Side-chain substitutions in an antibody Fv directed at a DUF2116 family protein

The target is a DUF2116 family Zn-ribbon domain-containing protein from Sphingobacteriaceae, and the sequence used may be a single domain of it. The site lies in its C-terminal half and consists mainly of strands, with adjoining loops and parts of helices. All structures and binding outcomes described here are computed, and none is measured.

Target sequence: MEKKLCLNCNLPVTGRTDKKFCDDACRSSHHAKLGTADPDYVRQINLRLKRNRKILLSLNPDGKAKVNRKELLARGFDFQCFTGIYKTEKNACYYFCYEMGYLLLEHDYVLLVKKKH

Starting Fv: VH: DVQLQESGPSLVKPSQTLSLTCSVTGDSSTSLLWSWIRKFPGNRLEYMGYVLIDGDADYNPSLKSRISITRDTSKNQYYLDLNSVTTEDTATYYCANSQLHYWGQGTLVTVSA VL: DIVLTQSPATLSVTPGNSVSLSCRASQSVSSMLHWYQQKSHESPRLLIKYVNERLSGIPSRFSGSGSGTDFTLSINSVETEDFGMYFCQQGYSIIDTFGGGTKLEIK

Computed backbone of the complex, before any changes:
């Protein structure tokens, strides 16, 4: 007879075949975890950040590259979504989608960079 | 409205270091990258390299260990140093902003004994 | 290194006629190809960026075309002020390169 496991704690559950939780505490904890799952807005932002990072990786495989701003836009890059900013003393602003960064230059040039580890 | 002006010696002896200054006036807030370019006799242009406002730089491999491009952002000045010059380094030297939209007027440097 | 080959080296033209200047890249530069004019005793002047985007103040008789490796600068009805050197430049690589230039001179 195969033991069924609690959906919350993964310990064996005894009783009826349709029983999913050890007790009411495990049921409440599982549903509380579901209730704290990312809202649609947070999930959408995370997807945009991941897409931005993928675009930067594809255009900058070697850690430094130059691209036209229009190429980023055509690939669906969202310039309003980044995980971090590094501002230099003279107000150069590097934006990062995780480890992949970009610097906006004049006349539609964008310098793509990668964080050093 | 960005104005660039190169300054430095017009004559340099072989084996010495060529040192030039690019002075930038006007609205320099539009540029985060500053370039040096030279034009040889015979109208050949060579991109020498750049410096970012944060000090990071990249150089033409043909010049690799001989070249240094630096900046002093408090003076809004950008510097070219080219070591161990030969007569083949005789050229008109230009500074320019990102994407080479604004150029200085150029300064002729002759390398001669 | 990306080599840009411009042809012809010299182009003699009577004002009022139209000309085309060629720039060929040794490998694709995508759309990162730009055109400059340099008159005697002047600094280079950017005419066209990204193949076909004319800068503000550049006369409409100048136009650019091409893609990948083959690019053309066209001047319709050349005027006396147009004589001088023309250079293509690629910005695809981290270190830019220039073509050898085409001298546009009066016939």
């Amino acid at each position: 007879m195969e033991k069924k496991l609690c959906l919350n704690c993964n310990l064996p559950v005894t009783g009826r075949t349709d029983k999913k939780f050890c007790d009411d505490a495990c049921r409440s904890s599982h549903h509380a975890k579901l209730g704290t799952a990312d809202p649609d807005y947070v999930r959408q932002i995370n997807l945009r950040l991941k897409r931005n990072r993928k675009i930067l990786l594809s255009l900058n495989p070697d850690g430094k590259a130059k691209v036209n701003r229009k190429e980023l836009l055509a690939r669906g890059f969202d310039f309003q979504c980044f995980t971090g900013i590094y501002k230099t003393e003279k107000n150069a602003c590097y934006y990062f989608c995780y480890e992949m960064g970009y610097l906006l230059l004049e006349h539609d040039y964008v310098l793509l960079v990668k964080k050093k580890h | 409205d960005v104005q660039l002006q190169e300054s430095g010696p017009s004559l340099v002896k072989p084996s010495q270091t060529l040192s030039l200054t690019c002075s930038v006036t006007g609205d320099s807030s539009t540029s985060l990258l500053w370039s040096w370019i030279r034009k040889f006799p015979g109208n050949r242009l060579e991109y020498m390299g750049y410096v970012l406002i944060d000090g990071d730089a990249d150089y033409n491999p043909s010049l690799k260990s001989r070249i240094s491009i630096t900046r002093d952002t408090s003076k809004n000045q950008y510097y070219l140093d080219l070591n161990s010059v030969t007569t083949e380094d005789t050229a008109t030297y230009y500074c320019a902003n990102s994407q080479l939209h604004y150029w200085g007027q150029g300064t002729l440097v002759t390398v001669s004994a | 290194d990306i080599v840009l080959t411009q042809s012809p080296a010299t182009l003699s033209v009577t004002p009022g006629n139209s000309v085309s200047l060629s720039c060929r890249a040794s490998q694709s530069v995508s759309s990162m190809l730009h055109w400059y004019q340099q008159k005697s005793h002047e600094s280079p002047r950017l005419l066209i960026k990204y193949v076909n985007e004319r800068l503000s103040g550049i006369p409409s008789r100048f136009s650019g075309s091409g893609s990948g490796t083959d690019f053309t600068l066209s001047i319709n009805s050349v005027e006396t002020e147009d004589f001088g050197m023309y250079f293509c430049q690629q910005g695809y690589s981290i270190i830019d390169t220039f073509g050898g230039g085409t001298k546009l001179e009066i016939k």

Numbering runs sequentially along each chain and follows no antibody scheme. Binder residues carry the prefix VH or VL, and unprefixed residues belong to the target. One strand of the site presents Lys64 and Lys66, with Lys70 and Glu71 in the helix beyond. Other strands supply Tyr94, Leu103, Leu105, Glu106, Tyr109 and Leu111, and loops add Thr88, Lys90, His107 and Asp108. Each step is made on, and compared with, the working design, meaning the best so far.

1. The first substitution is VH D56S, in CDR-H2, where the aspartate forms a salt bridge with Lys64. It is predicted to be very harmful, and the variant has no reliable docked position. Serine is shorter and uncharged, so the likely reason is that the starting design depends on this ion pair, even though VH Asp58 also reaches the lysine.

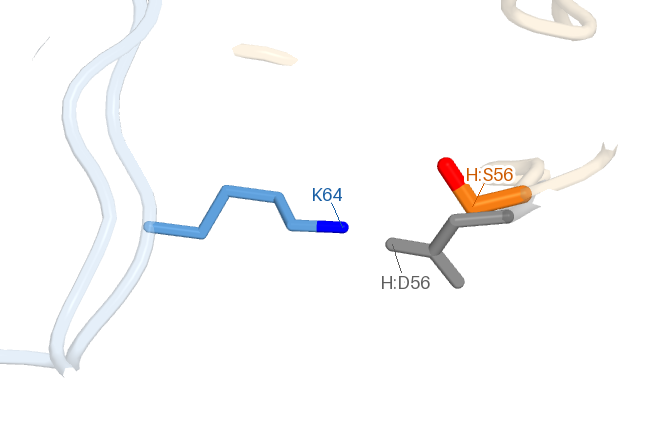
VH D56S beside Lys64, with the old side chain in gray, the new one in orange and target residues in blue. The close-ups each come from a single predicted structure, whose polar contacts are dashed; the description keeps to bonds found in a majority of the models.

2. VH Asp54, in the same loop, rests against Thr88 and Tyr94 and hydrogen-bonds to the tyrosine. With VH D54H the design ranks lower. Histidine preserves these contacts, but the nearby salt bridge between VH Asp56 and Lys64 disappears. The larger ring may shift the loop enough to disturb its neighbour.

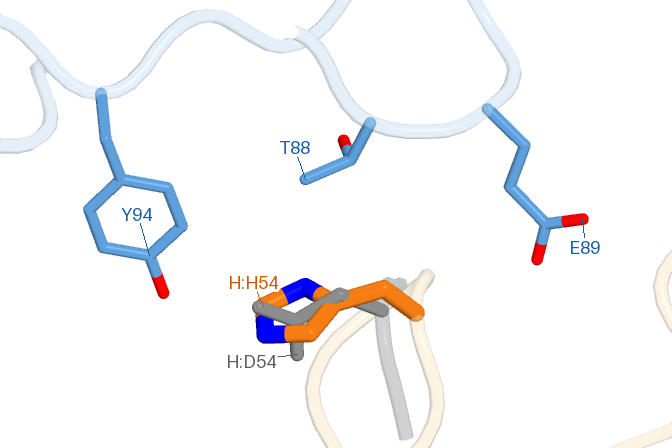
VH D54H with Thr88, Glu89 and Tyr94.

3. VH S31D + VL S30Y alters the first CDR of each chain. VH Ser31 hydrogen-bonds to Glu106, whereas VL Ser30 only grazes Glu71. The pair is predicted to be strongly deleterious, leaving the binding mode unresolved. An aspartate facing Glu106 would exchange a hydrogen-bond donor for a repelling charge, and tyrosine might crowd the helix, but the two effects cannot be separated.

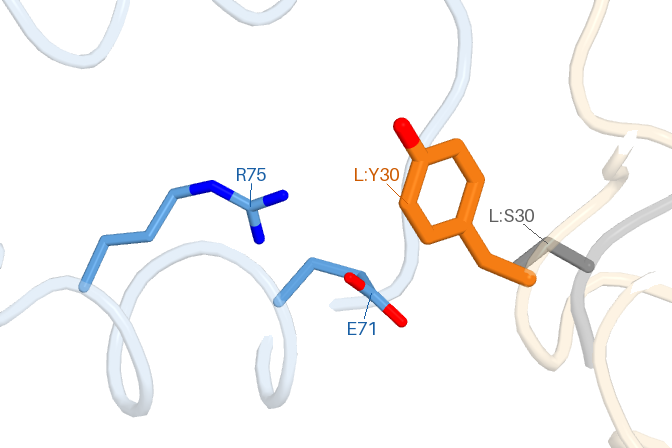
VL S30Y with Glu71 and Arg75.

4. VH D56T places threonine at the position that pairs with Lys64. The variant is expected to be a much weaker binder, and no trustworthy model of the complex emerges. Threonine and serine differ in branching but both lack charge, which suggests that the missing carboxylate is what matters in this background.

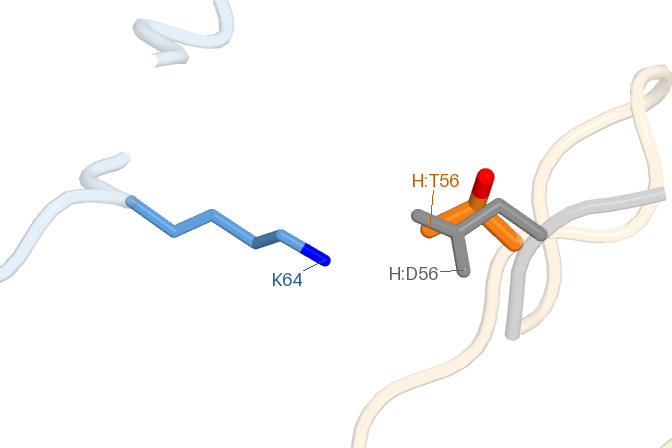
VH D56T next to Lys64.

5. VH D54E lengthens by one methylene the acid that touches Thr88 and hydrogen-bonds to Tyr94. This is predicted to be harmful. Glutamate still bonds to the tyrosine and lies against it, but no longer meets Thr88. Since the charge is unchanged, the position appears sensitive to length and shape.

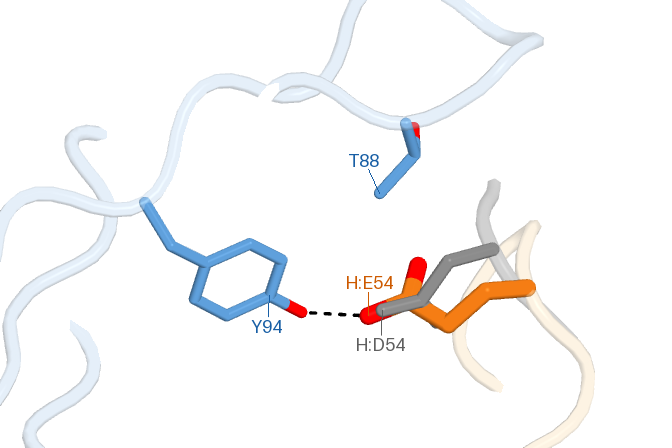
VH D54E with Thr88 and Tyr94.

6. VL Y50Q + D96Q replaces two residues with glutamine. VL Tyr50, in CDR-L2, lies against Asn68 and Asp108 and hydrogen-bonds to the His107 backbone, while VL Asp96, in CDR-L3, forms a salt bridge with Lys66. The variant ranks lower, and its placement on the target is uncertain. Glutamine offers neither a flat aromatic face nor a negative charge, so either loss could be responsible.

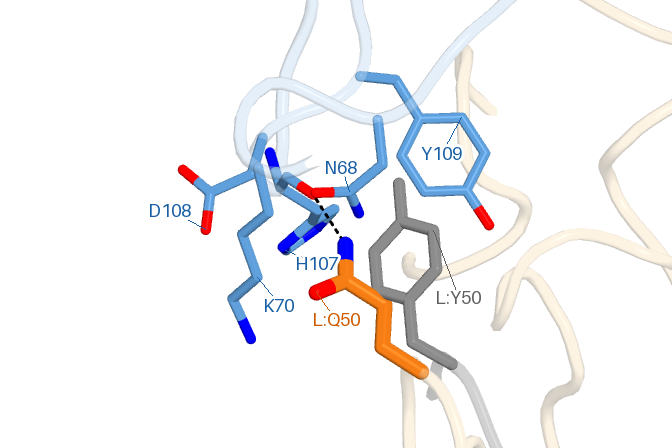
VL Y50Q with Asn68, Lys70, His107, Asp108 and Tyr109.

7. VL Y92R changes a CDR-L3 tyrosine that makes only glancing contact with Lys66. The substitution is predicted to be beneficial, and the variant becomes the working design. The arginine forms a salt bridge with Glu71, while VL Met32 loses contact with Asn68. A long, positively charged side chain seems to turn an underused position into a link to the helix.

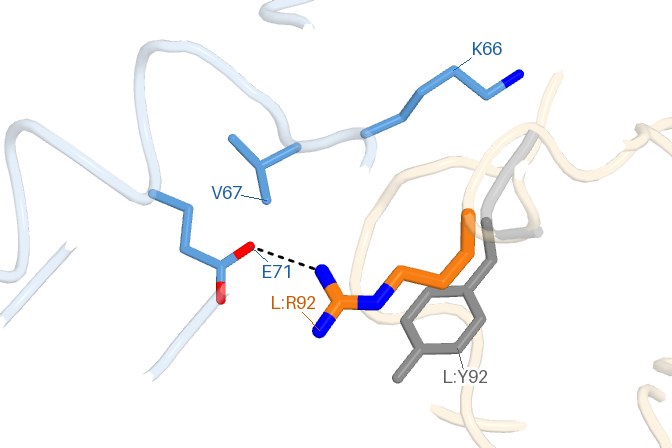
VL Y92R with Lys66, Val67 and Glu71.

8. VH D54S + VL Y50R comes next. In the working design VH Asp54 hydrogen-bonds to Tyr94, and VL Tyr50 lies against Asn68, Asp108 and Tyr109 while bonding to the backbone from His107 to Tyr109. The double variant ranks far lower and cannot be placed with any assurance. Serine may be too short to reach Tyr94, and arginine may fit poorly where the ring sat, despite the acidic Asp108 nearby. Their separate shares are unknown.

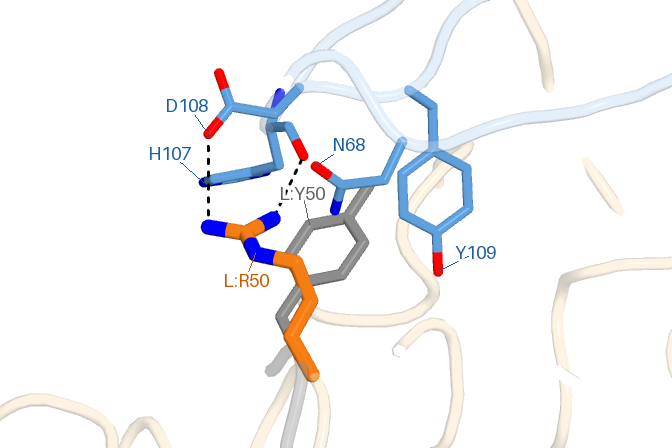
VL Y50R with Asn68, His107, Asp108 and Tyr109.

9. VH T30S removes a methyl group from a CDR-H1 residue that hydrogen-bonds to Glu106 in the working design. The change is predicted to be neutral, and threonine is retained. Serine makes the same bond, which suggests that the hydroxyl does the work and the methyl adds little.

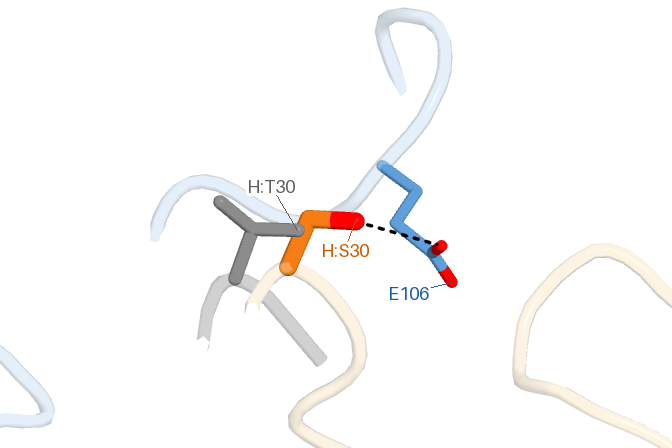
VH T30S beside Glu106.

10. VH D56S + H101F combines a change at the aspartate paired with Lys64 and one in CDR-H3, where VH His101 both lies against His107 and hydrogen-bonds to it. The result is expected to be a much stronger binder, and both substitutions pass into the working design. VH Ser56 has no lasting contact with the target, and VH Phe101 rests on His107 without the hydrogen bond. VH Gln99 moves from His107 to Leu105, VH Leu33 leaves Leu105, and the bond from VH Asn97 to Glu106 is lost. A nonpolar ring may suit His107 better and allow CDR-H3 to reseat. It is tempting to credit phenylalanine, given step 1, but that step lacked VL Arg92, and VH H101F is never tested alone. The cost of removing VH Asp56 evidently depends on context.

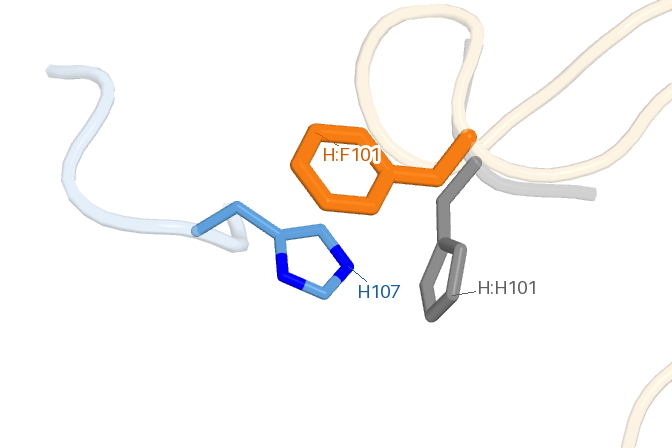
VH H101F against His107.

11. VL R92Y restores the original tyrosine in place of the arginine that pairs with Glu71. A much lower ranking follows, with no dependable geometry for the complex. Together with step 7, this isolates a predicted benefit of arginine in two backgrounds, most plausibly through its salt bridge. With VH Asp56 gone, the design may rely on that bridge more heavily.

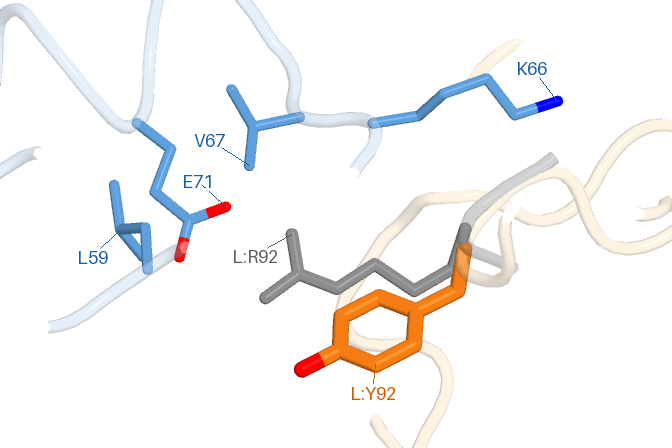
VL R92Y with Leu59, Lys66, Val67 and Glu71, the variant being overlaid on the earlier design's pose.

12. VH S98G removes the CDR-H3 side chain whose hydroxyl bonds to Glu106. The prediction is that this is deleterious. Glycine keeps no persistent contact with the target, so the lost hydrogen bond is the simplest explanation, although added loop flexibility could contribute.

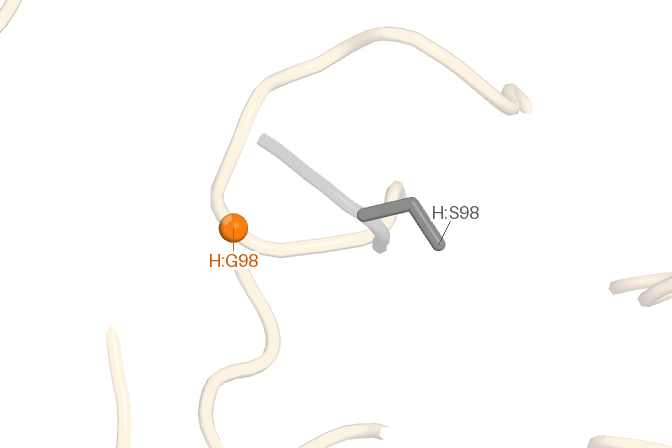
VH S98G, with the previous binder overlaid on the new pose and no target residue near enough to be drawn.

13. VH S98H + VL G91E enlarges two small residues: the serine bonded to Glu106, and a CDR-L3 glycine whose backbone bonds to Lys66. Together they are predicted to be very harmful. The histidine touches Glu106 without bonding to it, and the glutamate lies against Tyr109 with the backbone bond gone. VH Thr30 also lets go of Glu106 and VH Leu32 of Leu103, though VH Asp58 now lies against Lys64. Added bulk probably displaces the loops, but neither substitution can be blamed alone.

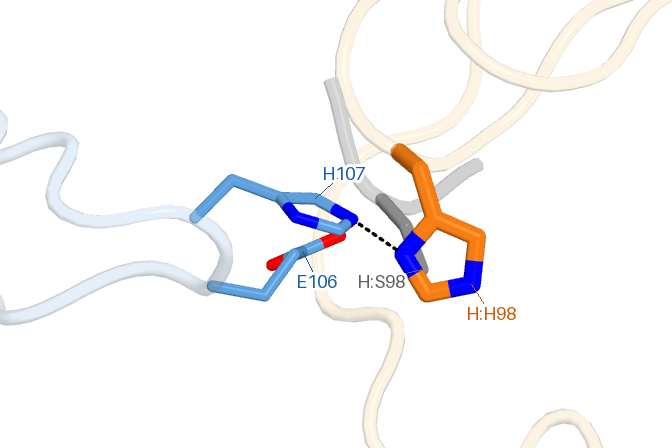
VH S98H with Glu106 and His107.

14. VH L52V + Q99M alters a CDR-H2 leucine that contacts Leu111 and a CDR-H3 glutamine that lies against Leu105 and Tyr109 and bonds to the Glu106 backbone. A much weaker binder is expected. Valine only brushes Tyr94, Leu103 and Leu111, and methionine keeps just the Tyr109 contact. VH Leu33 regains Leu105 and VH Asn97 its bond to Glu106, while VH Thr30 sits less closely on that glutamate. The shorter valine and the missing amide are both plausible causes.

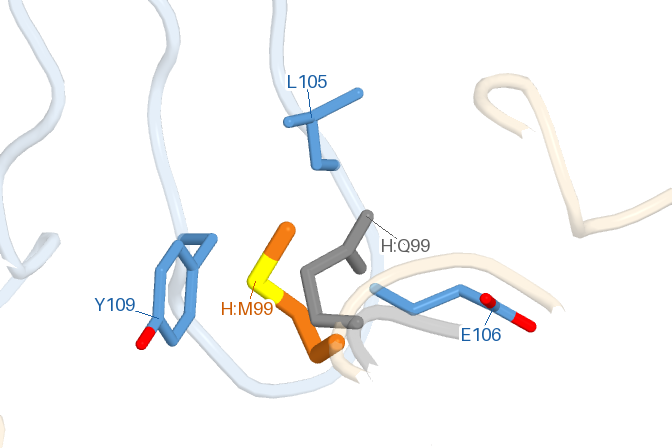
VH Q99M with Leu105, Glu106 and Tyr109.

15. VH D54V puts a nonpolar, branched residue in place of the aspartate that touches Thr88 and bonds to Tyr94. The variant ranks lower. Valine keeps the Thr88 contact but cannot hydrogen-bond through its side chain, and VH Thr30 loses its hold on Glu106. As histidine and glutamate keep the Tyr94 bond and also rank lower, aspartate probably succeeds by combining that bond with a compact shape.

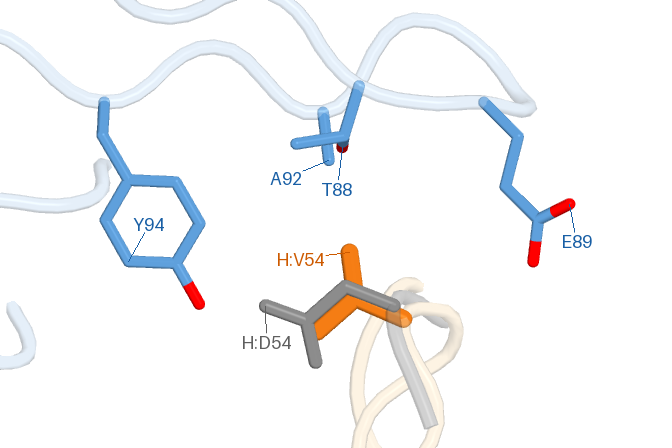
VH D54V with Thr88, Glu89, Ala92 and Tyr94.

16. VL M32H replaces a CDR-L1 methionine that lies across Lys66, Val67 and Tyr109. This is predicted to be strongly deleterious. Histidine touches Val67 and Asn68 and gains a hydrogen bond to Glu71, but leaves Lys66 and Tyr109. VL Tyr50 also loses contact with Asp108, and VL Glu53 comes close to that like-charged residue. The new bond apparently cannot make up for the fit of a flexible, nonpolar chain.

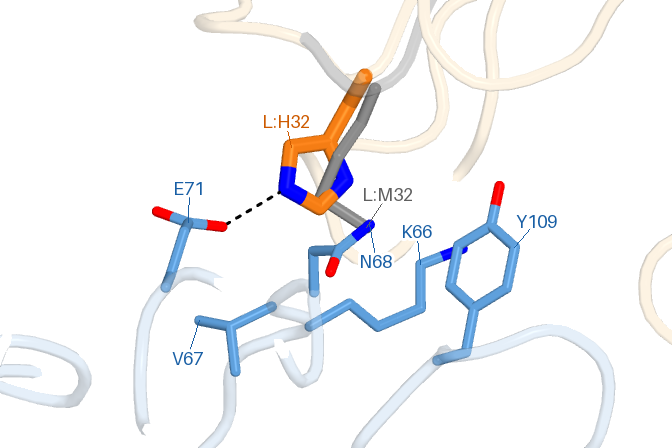
VL M32H with Lys66, Val67, Asn68, Glu71 and Tyr109.

The best design overall is that of step 10, carrying VH D56S + H101F and VL Y92R. It is expected to be a much stronger binder than the starting Fv, and its interface is modelled with confidence.

Final Fv: VH: DVQLQESGPSLVKPSQTLSLTCSVTGDSSTSLLWSWIRKFPGNRLEYMGYVLIDGSADYNPSLKSRISITRDTSKNQYYLDLNSVTTEDTATYYCANSQLFYWGQGTLVTVSA VL: DIVLTQSPATLSVTPGNSVSLSCRASQSVSSMLHWYQQKSHESPRLLIKYVNERLSGIPSRFSGSGSGTDFTLSINSVETEDFGMYFCQQGRSIIDTFGGGTKLEIK

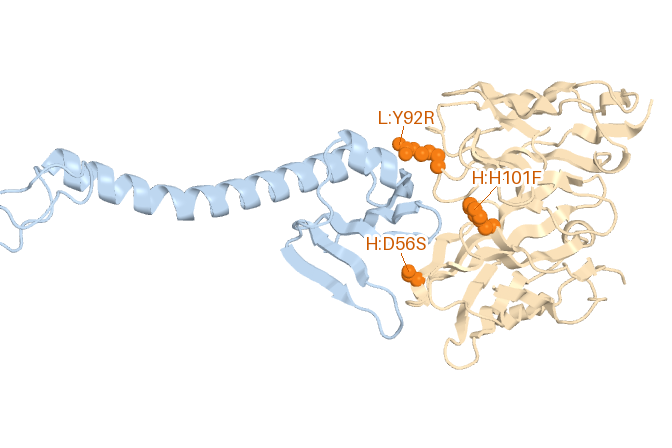
The whole final complex, with the target in pale blue, the binder in pale orange and the side chains that differ from the start as orange spheres.

The predictions favor a binder that meets this target's charges with complementary ones. The best-supported case is arginine at VL 92 opposite Glu71. VH Asp58, VL Asp96 and VL Glu53 pair with Lys64, Lys66 and Lys70 respectively, though none is tested singly. Glu106 is served by small hydroxyl side chains at VH 30, 31 and 98, with serine or threonine equally acceptable at VH 30, and Tyr94 is best met by aspartate at VH 54.

Between these polar anchors, the predictions favor close nonpolar contact, notably methionine at VL 32 across Lys66, Val67 and Tyr109. The final model also places leucines at VH 32 and 52 on the target's leucine patch, VH Gln99 on Leu105 and Tyr109, VL Tyr50 along the loop from His107 and VH Phe101 on His107, although the evidence for these is structural or comes from paired substitutions. The changes to avoid are acid or bulk beside Glu106, enlargement of VL Gly91, a polar ring at VL 32, and removal of VH Asp56 unless VL Arg92 and VH Phe101 accompany it.